# Mutational analysis of a minibinder against Superfamily III holin-X

The target is Superfamily III holin-X.

Target sequence: MENNDRLAKLIFDQVQGQSLDRDAEIDQMLRDALRTAQSRLDLRDRIFDEIRKTNQITTDDVAEAMGETFADLIRDLEDDIGNAEQNMLPSRFMLSTSIAGMIGALTAFVYGVADAPTALGAFGLASVIFFLTHTYYQRMGRLISDLRKRRADYAAFRDLLRRRL

Starting binder sequence: FFFFFFFFFRPFDRLERRAERREEFLPEIVVPRSLRILERKNPRITPEDRRNALRIIKILLRLFRFFIQ

Folding the sequences together gives this model.
């Protein structure tokens, strides 16, 4: 609480152009102050209080405009997530097809329909397709997870900005 | 078969790069867009008010950068 008051004054002084370059110290104080939800709200309130002491009429309007910008970014992320999810269905089909190819090559060899070089070649090709498809499927899943996390971060910060409007 | 892989996975690479660029250049996206919205809602904003709004946006972006860590 007392550290958040000091941090708010340092940031306010930097905005006014009165503070020297203390970015590393401010970054460390920000990291510590942003650990808990209560401290995050307290820091936001103290920053807004310091700015409001100058009777700046734009503080609430700037917070609202920035909140709308983050709402637009959330919409963009939702579009990206949807596009990524649409790409997963063809990848599932390719994965299933490559597994069927591997099983088919093994079955043909066991029943004597295919000789060893033919079966090995067919199994190898299906295995390469499986490996490439599986790798991209995992990357798509990680991307979707990262985008959802980022959307949640944007939504949480937008919510932080809009409290006490 | 290679064309199938290229056709299906090319849009994913574009989405991944777009996501990386958005995060790398977040201030270059947020600052102009926020100022545009502010100016739309407050058409009589003075150059001094615009400068103060830019400073406030940069403070809030600095707060956001550490908020997500």
């Amino acid at each position: 609480m007392e550290n958040n008051d000091r941090l708010a004054k340092l940031i306010f002084d930097q905005v006014q152009g009165q503070s020297l370059d203390r970015d590393a110290e401010i970054d460390q104080m920000l990291r510590d102050a942003l650990r808990t939800a209560q401290s995050r709200l307290d820091l936001r309130d103290r920053i807004f209080d310091e700015i409001r002491k100058t009777n700046q009429i734009t503080t609430d309007d700037v917070a609202e405009a920035m909140g709308e910008t983050f709402a637009d970014l959330i919409r963009d992320l939702e579009d990206d997530i949807g596009n990524a999810e649409q790409n997963m269905l063809p990848s599932r089909f390719m994965l299933s097809t490559s597994i069927a190819g591997m099983i088919g090559a093994l079955t043909a060899f066991v029943y004597g329909v295919a000789d060893a070089p033919t079966a090995l070649g067919a199994f190898g090709l299906a295995s390469v397709i499986f490996f490439l498809t599986h790798t991209y499927y995992q990357r798509m899943g990680r991307l979707i997870s990262d985008l959802r996390k980022r959307r949640a971060d944007y939504a949480a910060f937008r919510d932080l900005l809009r409290r006490r409007l | 078969f290679f064309f199938f892989f290229f056709f299906f996975f090319r849009p994913f690479d574009r989405l991944e790069r777009r996501a990386e660029r958005r995060e790398e250049f977040l201030p270059e996206i947020v600052v102009p867009r926020s100022l545009r919205i502010l100016e739309r809602k407050n058409p009589r904003i003075t150059p001094e008010d615009r400068r103060n709004a830019l400073r406030i946006i940069k403070i809030l972006l600095r707060l956001f950068r550490f908020f997500i860590q």

All structures and outcomes described here are computed predictions, and none was measured experimentally.

## Design 1

With Ser34Trp, Ile37Tyr and Ala53Met, the binder underperforms the starting design in silico. Binder Trp34 lies against target Ala65 and Met66 but gives up serine's hydrogen bonds to target Thr69, a possible source of the penalty. Tyr37 covers target Ala65 and Glu68 as isoleucine did, and Met53 finds no lasting partner. The mutations are dropped.

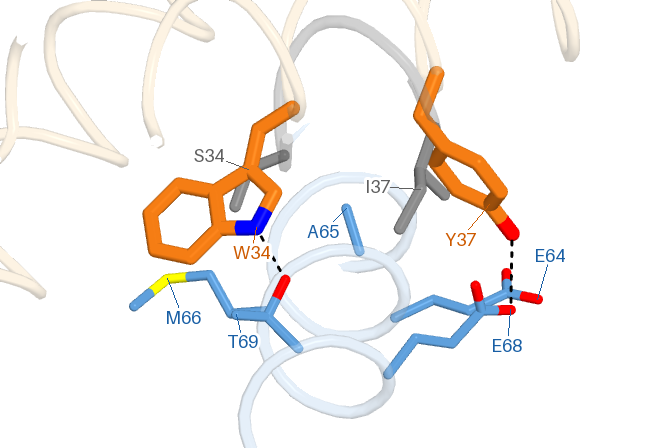
Ile37Tyr and Ser34Trp near target Ala65, Met66, Glu68 and Thr69, with the old binder laid onto the new pose (old side chains gray, new ones orange, target residues blue). These views use one predicted model apiece and draw its polar contacts as dashes; only those that persist from model to model count as bonds in the text.

## Design 2

The combination of Phe12Asp, Leu61Trp and Phe64Met is predicted to be harmful and is discarded. Asp12 retains target Met140 and meets Tyr136, but loses Arg139 and Leu143. In the binder's second helix, Trp61 moves from target Met66 to Phe70 and Phe157, while Met64 exchanges target Tyr154 for Leu160 and Leu161. Placing a carboxylate against hydrophobic side chains may be costly, as may removing a ring from an aromatic cluster.

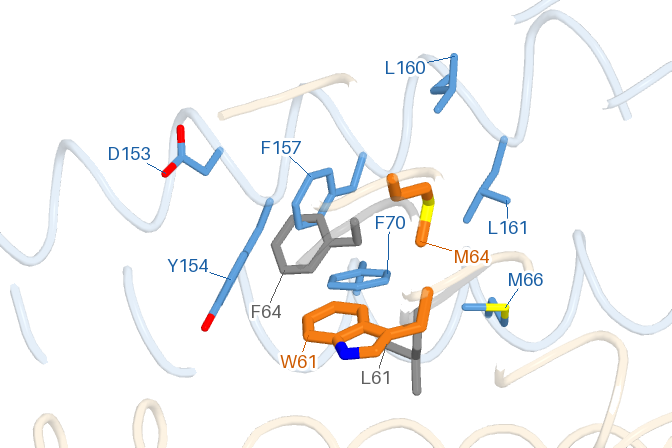
Phe64Met and Leu61Trp among target Met66, Phe70, Tyr154 and Phe157.

## Design 3

Ile37Lys, Lys41Asn and Phe67Tyr together are predicted to be strongly deleterious, so the starting design stays. The variant cannot be placed reliably, leaving its contacts unknown. Previously, binder Ile37 covered target Ala65 and Glu68, Lys41 paired with target Glu64 and Glu68, and Phe67 lay among target Arg40, Ala156, Phe157 and Leu160. Added polarity at either packing position could be responsible.

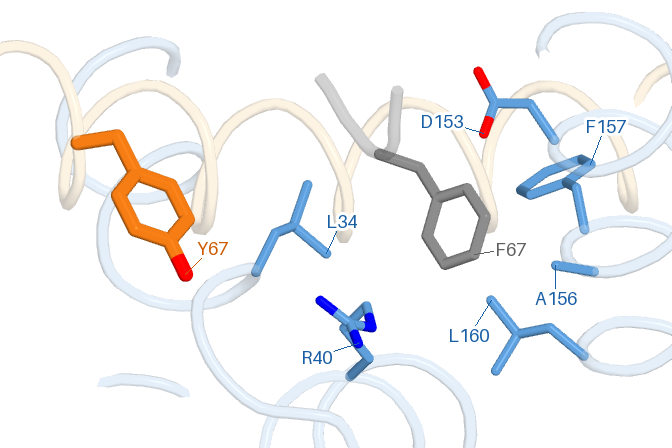
Phe67Tyr, superimposed on the earlier pose, near target Arg40, Ala156, Phe157 and Leu160.

## Design 4

A binder carrying Leu38Gly, Lys41Asp and Phe66His underperforms severely in silico and is set aside. No dependable binding mode emerges. Gly38 removes the side chain that met target Asp61 and Val62 and may weaken the helix. Asp41 puts negative charge where lysine faced target glutamates, and His66 makes the ring beside target Asp27, Leu30 and Arg31 more polar.

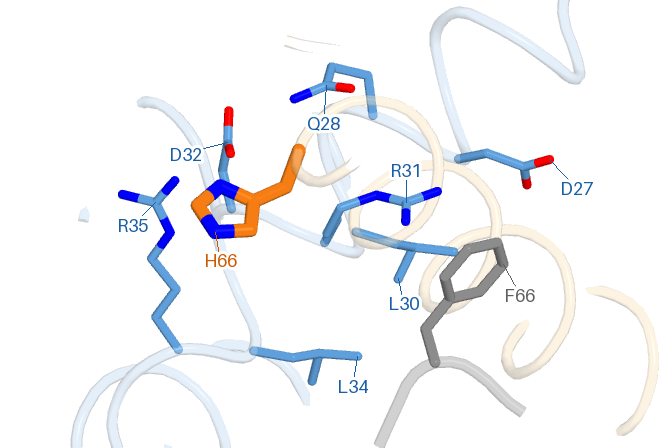
Phe66His, superimposed on the earlier pose, near target Asp27, Leu30 and Arg31.

## Design 5

Leu15Asn, Glu23Gln and Lys41Asn are predicted to be neutral as a set and are not retained. Asn15 loses leucine's packing against target Asp80, Asn83 and Ala84. Gln23 stays against target Arg150 without a salt bridge, and Asn41 only grazes target Glu68. Binder Arg40 now pairs with that glutamate, which may compensate. Lys41Asn therefore seems unlikely to explain design 3 by itself.

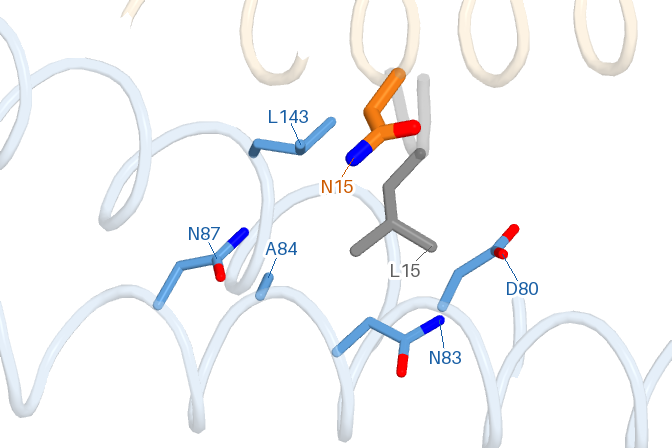
Leu15Asn beside target Asp80, Asn83, Ala84 and Asn87.

## Design 6

Introducing Phe5His, Glu16Leu and Asn52Glu is predicted to be harmless, though without benefit. His5 lets go of target Met94, Ile129 and Leu132, Leu16 forfeits the salt bridge to target Arg139, and Glu52 merely brushes the target. Either the lost contacts matter little or a new salt bridge between binder Arg33 and target Asp72 offsets them. The starting design is kept.

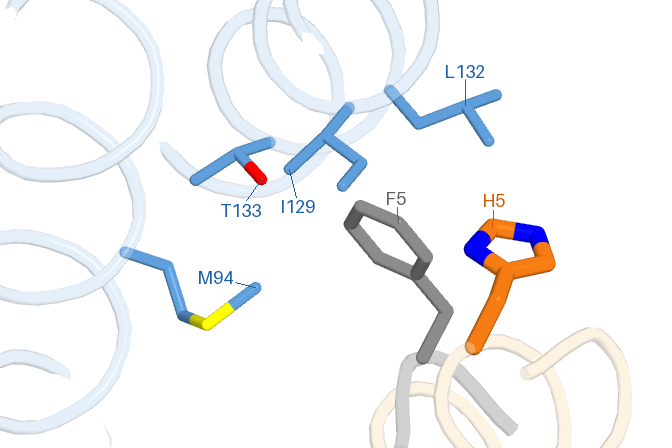
Phe5His near target Met94, Ile129, Leu132 and Thr133.

## Design 7

Phe5Leu, Ile37Thr and Phe67Tyr are jointly predicted to be very harmful and are dropped. The modelled complex is too uncertain to yield contacts. As in design 3, a hydroxyl is added to the ring that lay against target Ala156, Phe157 and Leu160, where it may be hard to bury. Both designs also make binder position 37 polar, however, so tyrosine cannot be singled out.

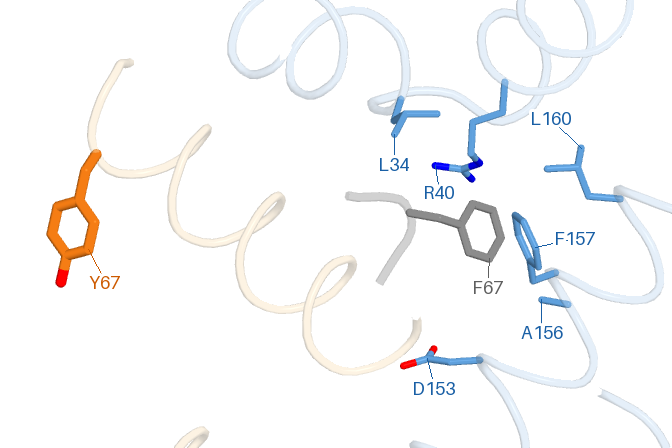
Phe67Tyr, overlaid on the earlier pose, beside target Arg40, Ala156, Phe157 and Leu160.

## Design 8

The Arg22Tyr, Ile37Leu and Leu60Val variant underperforms the best design so far in silico and is rejected. Tyr22 trades a salt bridge with target Asp80 for packing against Leu73 and Leu77. Leu37 keeps target Glu68 but loses Ala65. Val60 still meets target Phe48 and Met66, with Phe157 replacing Leu161, and its shorter side chain may fill this hydrophobic pocket less well.

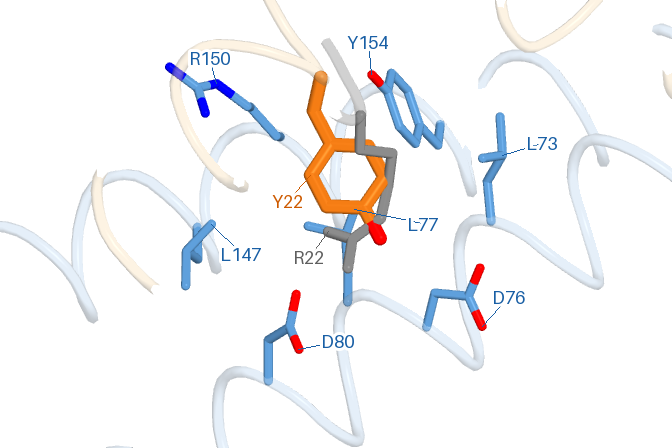
Arg22Tyr near target Leu73, Leu77 and Asp80.

## Design 9

Combining Pro11Ser, Lys41Ser and Arg62Trp is predicted to be neutral, leaving the starting design in place. Ser11 gains a hydrogen bond to target Asn87, while Ser41 disengages from target Glu64 and Glu68. Trp62 rests on target Ile11 and Leu30, without arginine's polar links to target Gln14, Asp23 and Asp27. The salt bridges at both binder positions thus appear dispensable here.

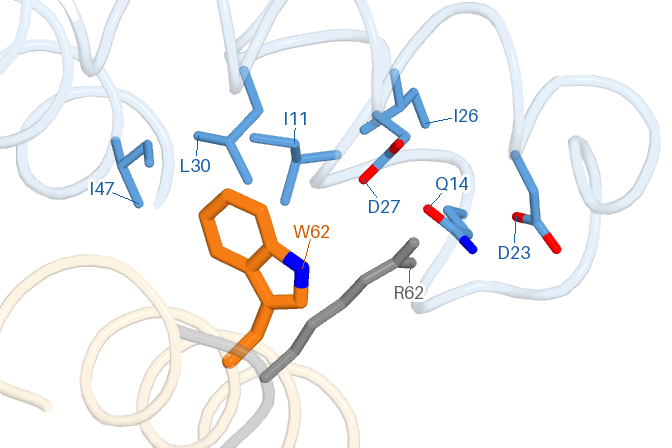
Arg62Trp among target Ile11, Gln14, Asp23, Asp27 and Leu30.

## Design 10

With Ile59Ala, Leu60Phe and Phe67Met, the binder outperforms the starting design in silico, and all three mutations are carried forward. Phe60 keeps leucine's contacts with target Phe48, Met66 and Leu161 and extends to Ile51, Thr59, Val62 and Ala63. Ala59 leaves target Ile11 and Val15 for Ile51. Met67 preserves nonpolar packing against target Ala156 and Phe157 and also reaches Arg44. Fuller occupation of the pocket by Phe60, perhaps eased by its smaller neighbor, is a plausible explanation, although no variant isolates it.

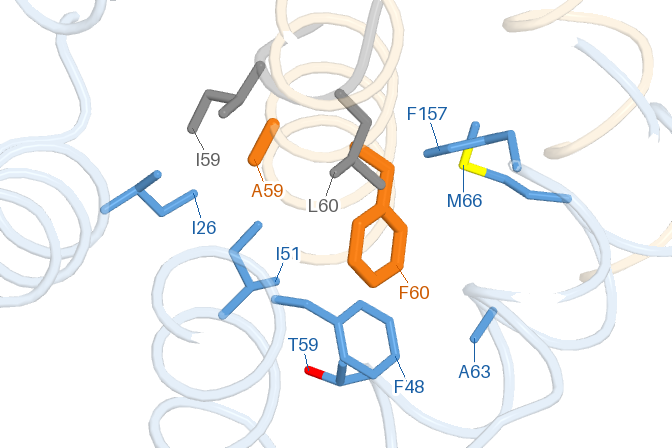
Leu60Phe and Ile59Ala among target Phe48, Ile51, Thr59, Ala63 and Met66.

## Design 11

Adding Pro11His, Glu16Leu and Arg22Gln is predicted to be harmless, but does not displace design 10. Where proline had no stable partner, His11 rests against target Asn87 and hydrogen-bonds to it. Leu16 loses the salt bridge to target Arg139, and Gln22 swaps the one to target Asp80 for a hydrogen bond to Arg150. These gains and losses may cancel.

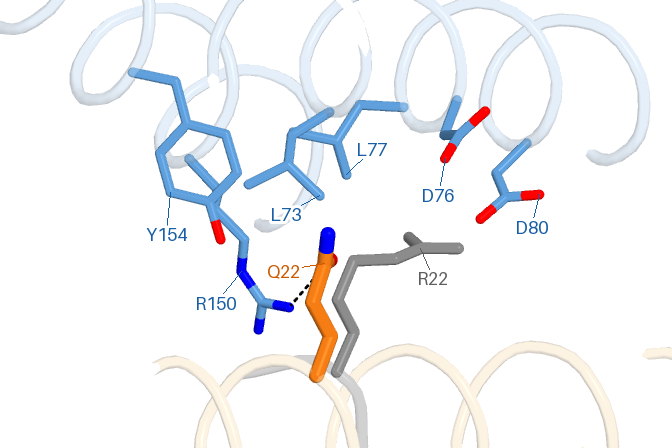
Arg22Gln near target Leu77, Asp80 and Arg150.

## Design 12

The set of Glu16Gln, Lys58Glu and Gln69Lys is predicted to be neutral and is not adopted. Gln16 no longer pairs with target Arg139, Glu58 sheds only marginal contacts, and the terminal Lys69 lacks the earlier backbone hydrogen bond to target Arg40. Together with designs 6 and 11, this suggests that binder Glu16 contributes little.

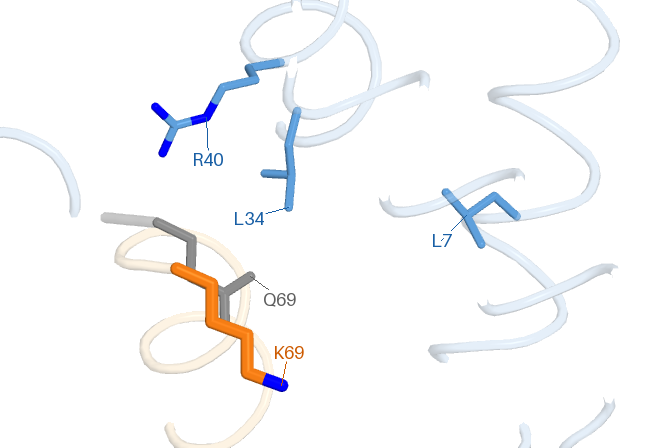
Gln69Lys near target Leu7, Leu34 and Arg40.

## Design 13

Leu38Ser, Arg55Tyr and Met67Thr in combination are predicted to be highly deleterious, and design 10 stands. The variant has no trustworthy placement. Binder Arg55 had no persistent contact, whereas Leu38 met target Asp61 and Val62, and Met67 met target Arg44, Ala156 and Phe157. Shortening these two nonpolar side chains to polar ones is the likelier cause.

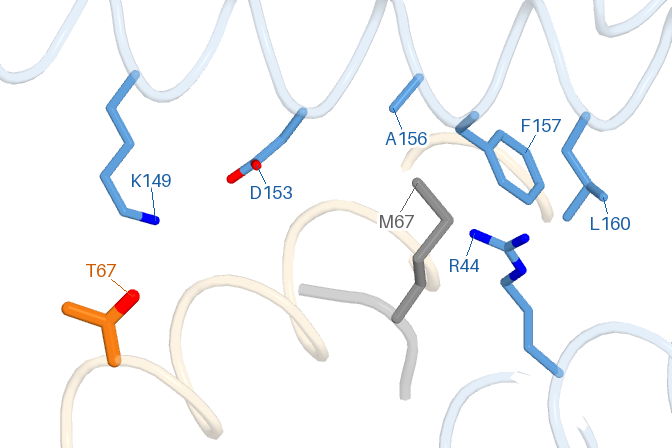
Met67Thr, superimposed on the earlier pose, near target Arg44, Ala156 and Phe157.

## Design 14

Bearing Arg18Tyr, Leu26Met and Lys41Tyr, this design underperforms in silico and is discarded. Tyr18 spreads over target Asp80, Ala84, Leu143 and Leu147 but cannot form arginine's salt bridge to Asp80. Binder Phe12 meanwhile loses target Met140 and Leu143, possibly through competition between the rings. Met26 leaves target Tyr154, and Tyr41 replaces lysine's salt bridges with a hydrogen bond and packing at target Glu68. The new aromatic contacts apparently fail to repay these losses.

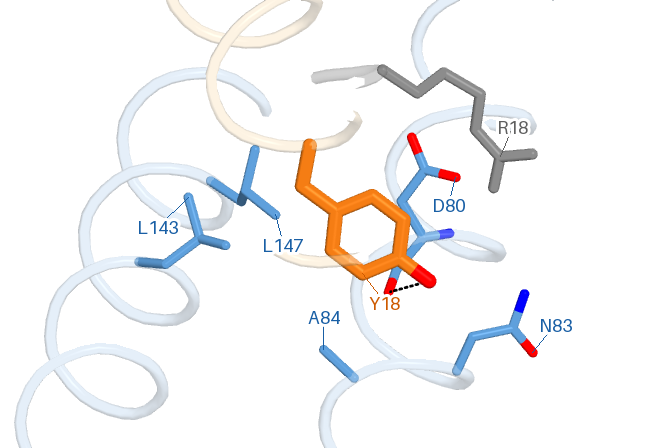
Arg18Tyr near target Asp80, Ala84, Leu143 and Leu147, with the old binder laid onto the new pose.

## Design 15

Taken together, Pro11Tyr, Phe12Gln and Glu23Arg are predicted to be neutral, so design 10 is kept. Tyr11 leans on target Asn87. Gln12 loses target Leu143 but stays against Tyr136, Arg139 and Met140, hydrogen-bonding to Arg139 and the Tyr136 backbone, which may compensate for the missing ring. Arg23 forms a salt bridge with target Asp146, perhaps offset by the like charge of nearby target Arg150.

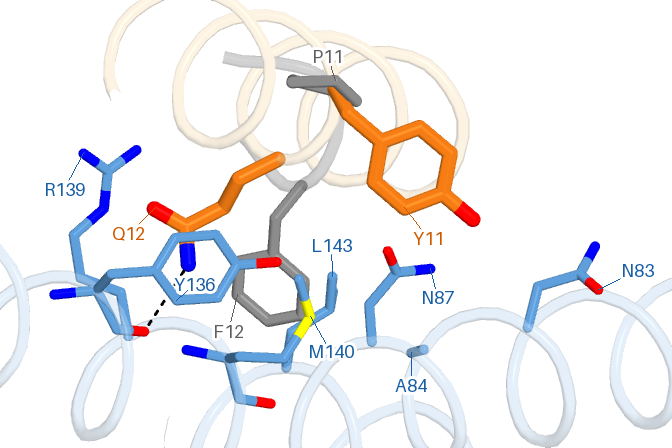
Phe12Gln and Pro11Tyr beside target Asn87, Tyr136, Arg139 and Met140.

## Design 16

The Phe1Tyr, Glu23Asp and Leu26Ala variant underperforms by a wide margin in silico and is dropped. Tyr1 loses target Leu125, the shorter Asp23 scarcely reaches target Arg150, and neither Asp23 nor Ala26 holds target Tyr154. The binder also shifts, with its Ala59 and Phe60 parting from target Ile51. Weaker support midway along the first helix may thus disturb the second.

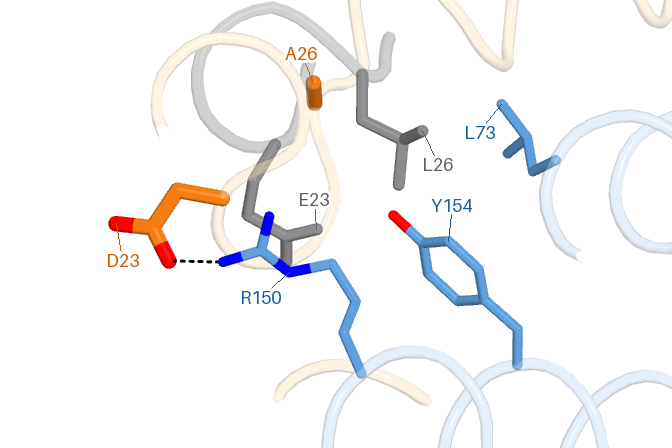
Glu23Asp and Leu26Ala near target Leu73, Arg150 and Tyr154.

## Design 17

Phe4Leu, Pro11His and Phe12Tyr are together predicted to be beneficial relative to design 10, and all are retained. Leu4 maintains the contact with target Met94. His11 adds packing against target Asn83 and a hydrogen bond to Asn87, and removing proline may regularize the helix. Tyr12 keeps phenylalanine's target partners, Tyr136, Arg139, Met140 and Leu143. Nearby, binder Phe5, Phe8 and Phe9 gain target Met94, Asn87 and Thr135, respectively, although Phe8 loses target Pro90. Because Pro11His also appears in the neutral design 11, the gain cannot be assigned to it alone.

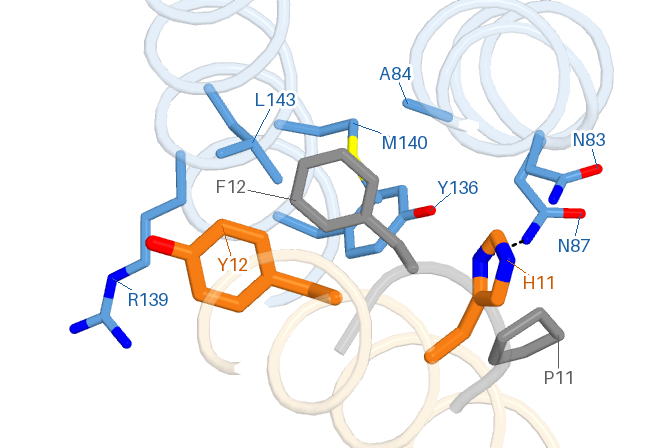
Phe12Tyr and Pro11His beside target Asn83, Asn87, Tyr136, Arg139, Met140 and Leu143.

## Final design and target preferences

Design 17 is the best overall and greatly outperforms the starting design in silico. It carries Phe4Leu, Pro11His, Phe12Tyr, Ile59Ala, Leu60Phe and Phe67Met.

Final binder sequence: FFFLFFFFFRHYDRLERRAERREEFLPEIVVPRSLRILERKNPRITPEDRRNALRIIKAFLRLFRFMIQ

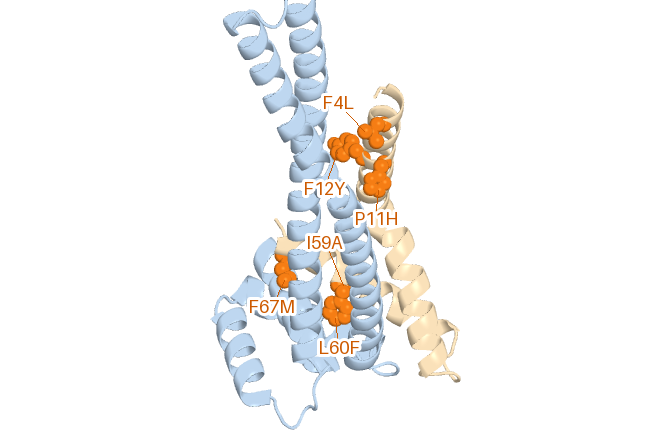
The final complex, with the target pale blue, the binder pale orange and side chains that differ from the start as orange spheres.

Since mutations come in groups, preferences at single positions are inferences. On the binder's second helix, the predictions favor large nonpolar side chains: Phe60 in the pocket around target Val62, Met66 and Leu161, Phe64 among target Phe70, Tyr154 and Phe157, and methionine or phenylalanine at position 67 against target Ala156 and Phe157.

On the first helix, they favor an aromatic residue at position 12 beside target Tyr136 and Met140, although glutamine is tolerated, together with histidine at 11 facing target Asn87. They also favor keeping binder Arg18 paired with target Asp80, Ser34 hydrogen-bonded to target Thr69, and the aliphatic Leu26, Ile37 and Leu38. Salt bridges from binder positions 16, 23, 41 and 62 appear replaceable.

The changes to avoid, each seen in designs with large predicted losses, are polar residues at binder positions 37 and 67, glycine or serine at 38, and shortening positions 23 and 26 together.